Q: The target is a phage head-tail adaptor from Bacillaceae, possibly just one domain of it: MRLTKTVYLLGEGEEVLVGWNDFGEPIYETISTKIPIQCEIEPYSSKLAENRYGIIVDVQYRLFTKPDERLKLGEKIEYKDKNYTITGVMDFDRHYEVLIKKDDA

The starting binder is a nanobody, numbered sequentially rather than by an antibody scheme: EVQLVESGGGLVQPGGSLTLSCAASGSTSGIGLMAWYRQAPGKKRELVAGIKTDGSSHYMDSVKGRFTISRDNAKNSVYLQMNSLRAEDTAVYYCTALHTDAWTGELTAYWGQGTLVTVSS

Backbone model:
Amino acid sequence: MRLTKTVYLLGEGEEVLVGWNDFGEPIYETISTKIPIQCEIEPYSSKLAENRYGIIVDVQYRLFTKPDERLKLGEKIEYKDKNYTITGVMDFDRHYEVLIKKDDA
Amino acid sequence: EVQLVESGGGLVQPGGSLTLSCAASGSTSGIGLMAWYRQAPGKKRELVAGIKTDGSSHYMDSVKGRFTISRDNAKNSVYLQMNSLRAEDTAVYYCTALHTDAWTGELTAYWGQGTLVTVSS
């Protein structure tokens, strides 16, 4: 599967280097992170989701990704500077099909 | 939004050299500290080197003298020159950038997808 697009899974935070002190010792802080997810992404709809998967969910896009346990219902995705929430995750062993809905501004 | 793309990974013999590159795009004016991390199979991700916008840098002890971090602020890029490579340097290398929002001051860490370096004897 060729995956040519990137979306970002929004994380609670990870410890990352933010600087070092006068003695050269590293200073770390827990900072919100954006984790890149390689995917293909296409417009989708609740009607298509019901027809394809038999589920009734709000959805504006479908992603095709490699299997990734971090992609779960309720997690947040950023795409083109806009926020989305995962409303469906379908595991097909060799790939995921992930449904996302646009968050209210 | 900041997008980071790493490149330059590959297979190399012990004692060899590689240069990793990481280019940032998008909202790059707020980028400050950039860094390289690495994660070997079965190990925790660890810092390799960091560099501030003024060129000042920090290295983990095991790479001092072998690796050099540098950056080109005009190209929004960071580089890692790796010399005298050893088997224990085998890992996926990740680029990071700290971004400060000009309006809110909020600090966000962005990560690239990684580039594999394999040092095989």

How does it sit on the target?

A: Every structure and binding effect described here is computed, not measured. The nanobody lies along the target's strands. In CDR3, Ala109 makes backbone hydrogen bonds with target Ser32 and Lys34. Binder Leu33, Leu47 and Leu98 cover target Leu17 and Val18, while Lys52 and His58 in CDR2 meet target Trp20. From the framework, Tyr37 hydrogen-bonds to the backbone of target Leu17, and Arg45 forms a salt bridge with target Glu14.

Q: Call the best design so far the parent. Where does the T100I+L107K candidate land relative to it?

A: On par, by prediction, so the parent stays. In CDR3, Lys107 keeps leucine's contact with target Ile31 and adds a salt bridge to target Glu29, while position 100 has no lasting contact either way. Binder Leu33 also reaches target Trp20. An exposed salt bridge may barely repay the cost of shedding water.

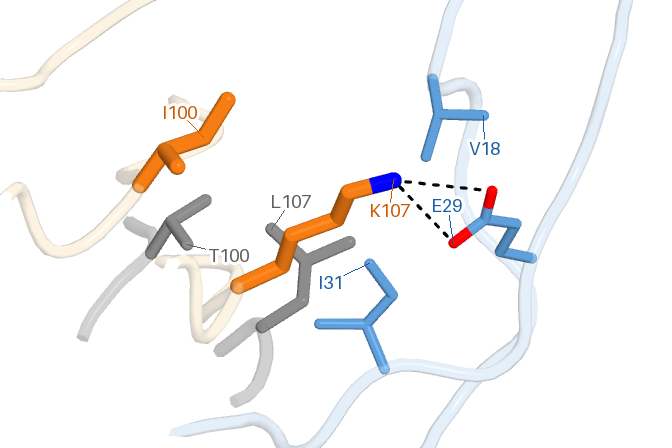
L107K and T100I near target Val18, Glu29 and Ile31, with old side chains gray, new ones orange and target residues blue. The close-ups each come from a single predicted structure, whose polar contacts are dashed; the text goes by what most predictions agree on, which may be fewer bonds.

Q: What would you anticipate from S56E+L107I?

A: Essentially no change in predicted binding, and neither mutation is kept. Ser56 in CDR2 only grazes target Trp20, whereas glutamate lies against it and hydrogen-bonds to it. Binder Ile107 meets target Ile31 as leucine does. The added contacts bring no evident benefit.

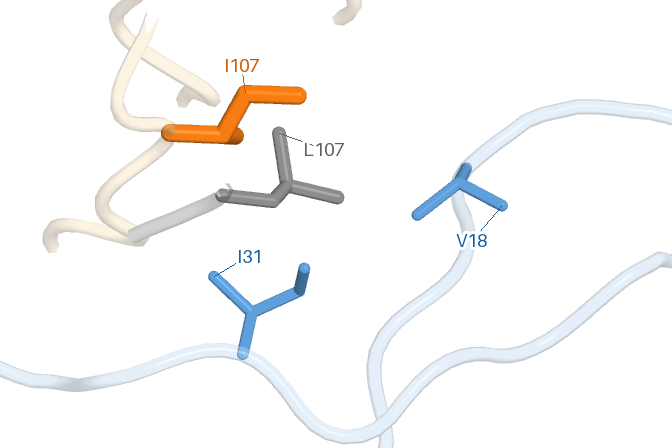
L107I beside target Val18 and Ile31.

Q: Does binding go down after K52L+H58Y?

A: No, it is predicted to stay level, so the parent stands. In CDR2, Leu52 rests on target Trp20 as lysine does. Tyr58 keeps histidine's contacts with target Trp20 and Pro26 but loses the hydrogen bond to the backbone of target Gly24. That bond seems dispensable.

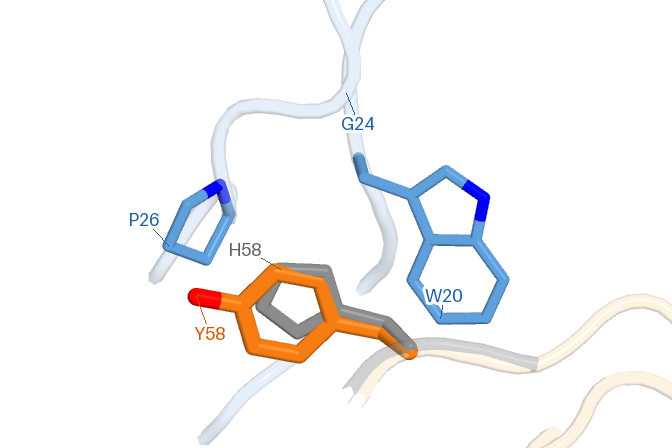
H58Y with target Trp20, Gly24 and Pro26.

Q: True or false: G50I+K52D+T108Q and the parent bind about equally?

A: False. The candidate is predicted to bind far worse and is dropped. In the parent, Gly50 skims target Leu17 and Trp20, Lys52 lies on that tryptophan, and Thr108 in CDR3 meets target Lys34. The candidate cannot be placed reliably. Crowding by isoleucine or a carboxylate beside the ring could hurt, but both are guesses.

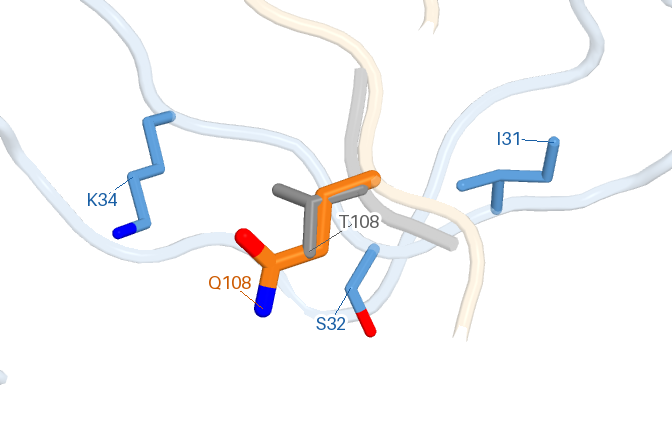
T108Q, laid onto the parent's pose, near target Ile31, Ser32 and Lys34.

Q: Where does L33F+S56L land?

A: Below the parent in predicted binding, so it is set aside. Leu33 in CDR1 normally fits against target Leu17 and Val18, and binder Ser56 sits at the edge of target Trp20. No trustworthy arrangement emerges for the replacements. Phenylalanine may be too bulky there, though the mutations cannot be separated.

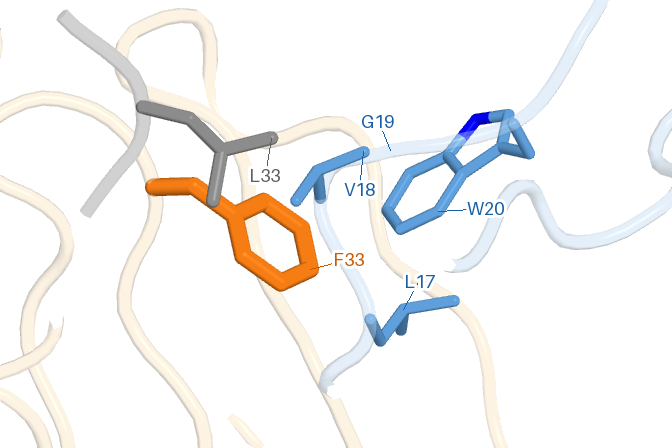
L33F among target Leu17, Val18, Gly19 and Trp20.

Q: What should I expect from S57T+W103D?

A: About the same computed binding, and the parent remains. Position 57 in CDR2 only brushes target Trp20, as serine or threonine. Position 103 in CDR3 holds no steady contact before or after, which probably explains why such a drastic swap is tolerated.

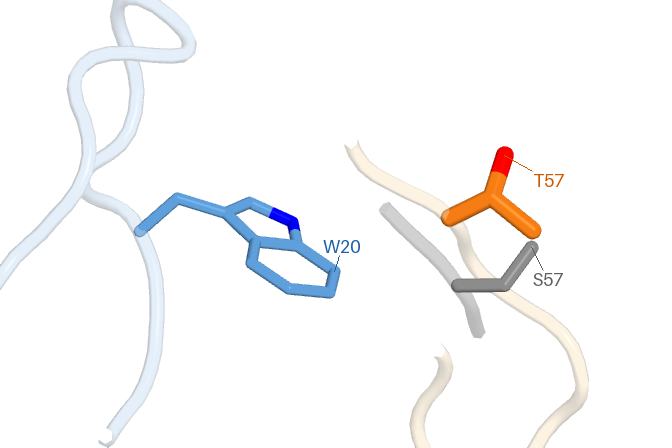
S57T next to target Trp20.

Q: Does S57T+T100I+L107K weaken binding?

A: No, the prediction is level, and nothing carries forward. Binder Lys107 again adds a salt bridge to target Glu29 while staying on target Ile31. Binder Thr57 remains marginal and Ile100 finds no stable partner, so combining these mutations reveals no hidden gain.

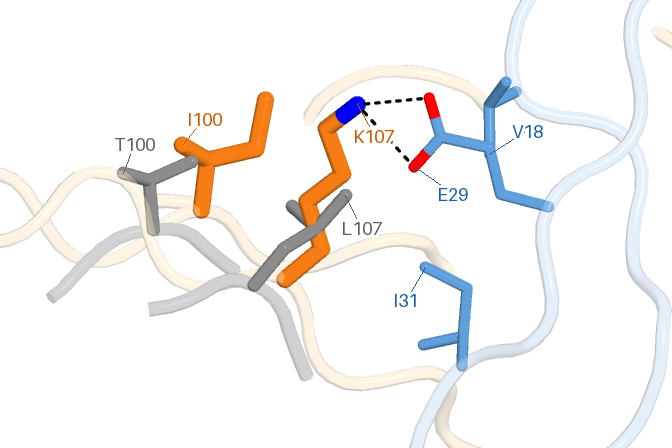
L107K and T100I with target Val18, Glu29 and Ile31.

Q: Suppose I claim that A35I+K52Q binds about as well as the parent. Is that true?

A: No, it is predicted to bind better and becomes the parent. Ala35 in CDR1 has no steady contact, but isoleucine reaches target Leu17. Binder Gln52 takes over lysine's place on target Trp20. Filling a hydrophobic gap is a plausible cause, although neither mutation is tested alone. The gain comes despite binder His58 losing target Pro26 and binder Trp111 losing target Thr33.

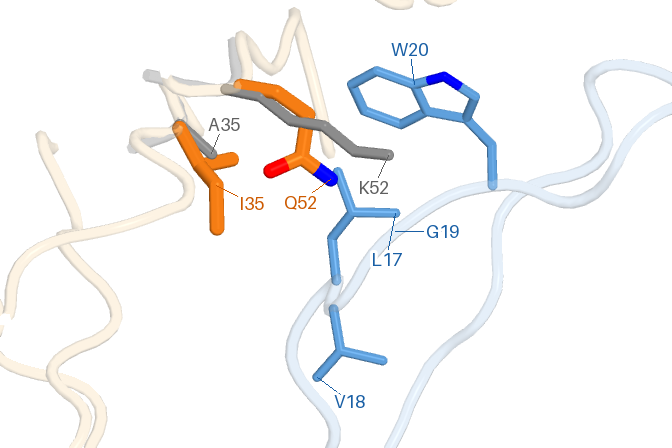
K52Q and A35I beside target Leu17, Val18, Gly19 and Trp20.

Q: How does H58Y+T108W compare with this new parent?

A: It comes out above it in the predictions, and both mutations are kept. Binder Thr108 touches target Ser32 and Lys34, and the broader tryptophan covers target Thr33 as well. Binder Tyr58 stays on target Trp20 and trades the hydrogen bond with target Gly24 for packing against Pro26. Since H58Y earlier belongs to a neutral pair, Trp108 is the likelier contributor, though the background differs.

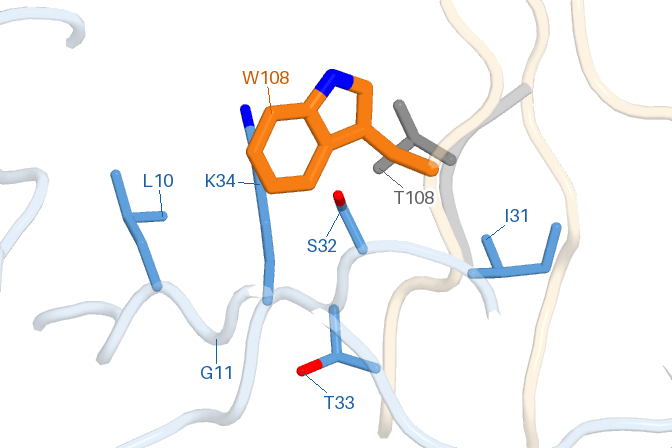
T108W with target Leu10, Gly11 and Ile31 through Lys34.

Q: What outcome would you anticipate for S57T+W108T+A109L?

A: A large predicted decline, so the parent stays. The candidate removes the binder's ring over target Ser32 to Lys34, enlarges binder Ala109 beside target Ile31, and alters the peripheral Ser57. It has no dependable pose, so its contacts are unknown. S57T appears harmless elsewhere, which points toward the CDR3 changes.

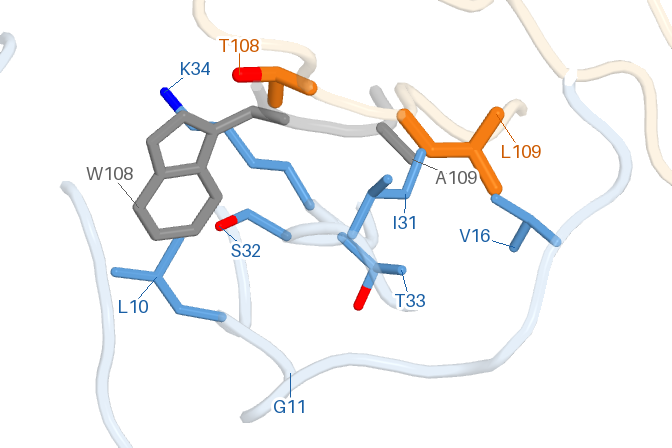
A109L and W108T near target Leu10, Val16 and Ile31 through Lys34.

Q: Does binding fall with L107N+W108N+A109L?

A: Yes, it is predicted to fall, and the candidate is dropped. Binder Asn107 scarcely reaches target Ile31, where leucine packs, and Asn108 keeps only target Lys34 from tryptophan's footprint. Binder Leu109 preserves the backbone pairing and shifts from target Ile31 to Val16. The small polar asparagines probably leave too much of the strand uncovered.

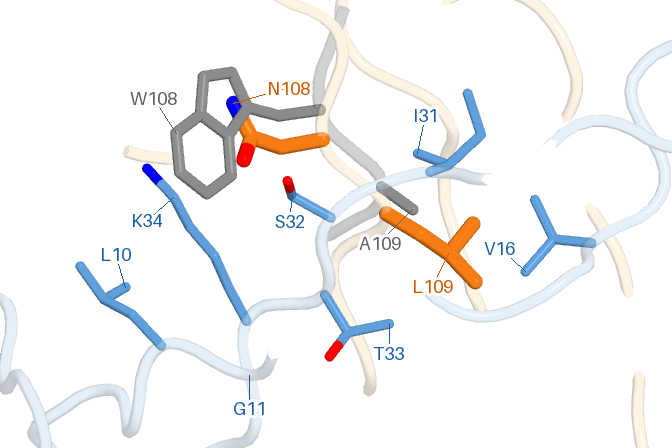
A109L and W108N near target Leu10, Val16 and Ile31 through Lys34.

Q: True or false: S56K+Y110S matches the parent?

A: False. Its computed binding is far worse, and it is discarded. In the parent, Tyr110 of CDR3 both lies against target Lys34 and hydrogen-bonds to it, while Ser56 hardly meets target Trp20. The candidate finds no convincing placement. Serine may be too short to support the lysine, but S56K could share the blame.

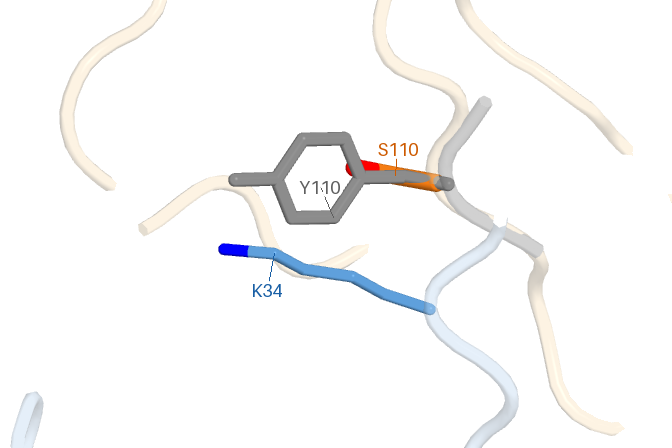
Y110S, laid onto the parent's pose, beside target Lys34.

Q: Where does L98E+L107R+A109L land?

A: Above the parent in predicted binding, so all three CDR3 mutations carry forward. Glu98 keeps leucine's contact with target Val18 and adds target Ile31. Arg107 stays on that isoleucine and forms a salt bridge with target Glu29. Leu109 keeps the backbone bonds and packs against target Val16 and Thr33 instead of Ile31. Binder Trp111 also gains target Ile35.

Longer side chains may span the strands better, but no mutation earns the credit alone. A similar salt bridge brings no gain with lysine, and A109L also appears in losing candidates, both lacking Trp108.

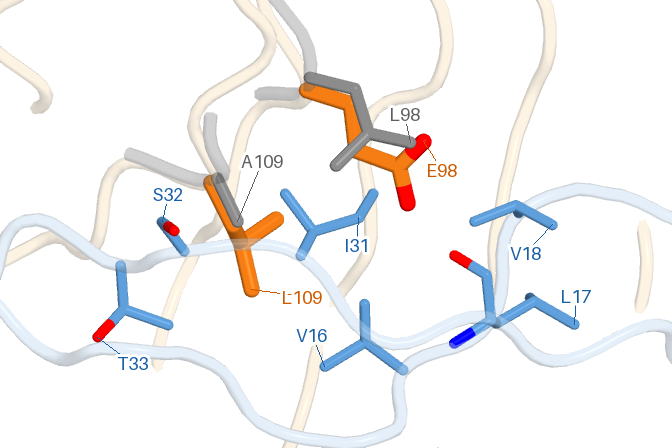
A109L and L98E with target Val16 through Val18 and Ile31 through Thr33.

Q: What would you expect from I35Y+E98H?

A: A decline in modelled binding, leaving the parent in place. Binder Tyr35 replaces isoleucine's packing on target Leu17 with a hydrogen bond to its backbone, while binder Tyr37 loses its own bond there and Leu33 loses its contact. Binder His98 only grazes target Val18 and Ile31, where glutamate packs. The new rings seem to disturb their neighbours' fit.

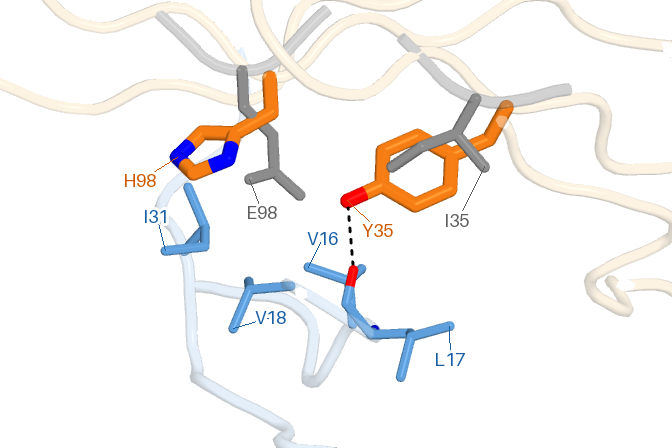
E98H and I35Y near target Val16, Leu17, Val18 and Ile31.

Q: Does binding go down with Y58F+E98L+W108T?

A: Yes, sharply in the predictions, so none is kept. Binder Phe58 retains target Trp20 and Pro26, and Leu98 retains target Val18 and Ile31. Binder Thr108, however, holds only target Lys34, whereas tryptophan in this parent also covers target Leu10, Ser32 and Thr33. Binder Trp111 loses target Ile35 too. Removing the large ring is the likeliest cause, though it is not isolated.

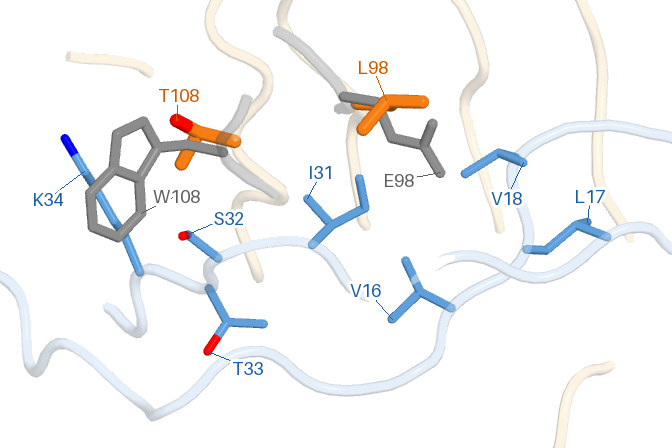
W108T and E98L with target Val16 through Val18 and Ile31 through Lys34.

Q: Is it true that I35Q+Y58Q and the parent bind about equally?

A: No, the candidate is predicted to bind worse and is not adopted. Binder Gln35 nearly loses target Leu17, and Gln58 keeps target Trp20 but gives up Pro26. Binder Leu33 also comes away from target Leu17 and Trp20. Flexible, polar glutamine probably suits these nonpolar surfaces less well than isoleucine and tyrosine do.

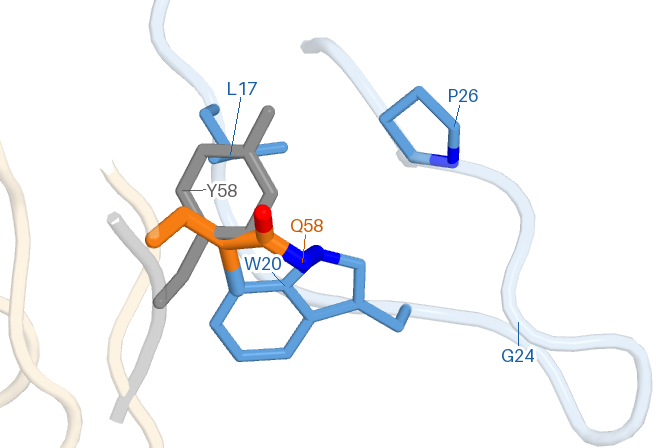
Y58Q among target Leu17, Trp20, Gly24 and Pro26.

Q: Which design is best overall?

A: The one carrying A35I+K52Q+H58Y+L98E+L107R+T108W+A109L. It is predicted to bind far better than the start, with moderate confidence in its interface.

Its sequence is: EVQLVESGGGLVQPGGSLTLSCAASGSTSGIGLMIWYRQAPGKKRELVAGIQTDGSSYYMDSVKGRFTISRDNAKNSVYLQMNSLRAEDTAVYYCTAEHTDAWTGERWLYWGQGTLVTVSS

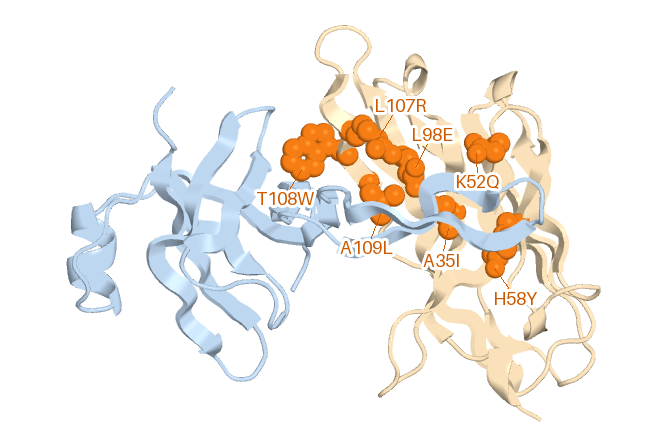
The final complex, with the target pale blue, the binder pale orange and side chains that differ from the start as orange spheres.

Q: What does this target want from a binder?

A: The predictions favor broad packing around a backbone pairing with target Ser32 and Lys34. In the binder, that means a large aromatic at 108, with Leu109, Tyr110 and Trp111 alongside. Around target Leu17, they favor aliphatic side chains at binder positions 33 and 35 that leave Tyr37's hydrogen bond intact. Target Trp20 and Pro26 appear to suit a ring at binder position 58, with Gln52 nearby. Binder Glu98 and Arg107 are favored together with Leu109, their long side chains lying against target Ile31.

The predictions disfavor candidates that shrink binder Trp108 or Tyr110, put tyrosine or glutamine at 35, or add bulk at 33 or 50, though each of these comes with other mutations. Changes at 57, 100 and 103 offer no evident gain, and an extra salt bridge or hydrogen bond at the rim is not enough by itself to improve predicted binding.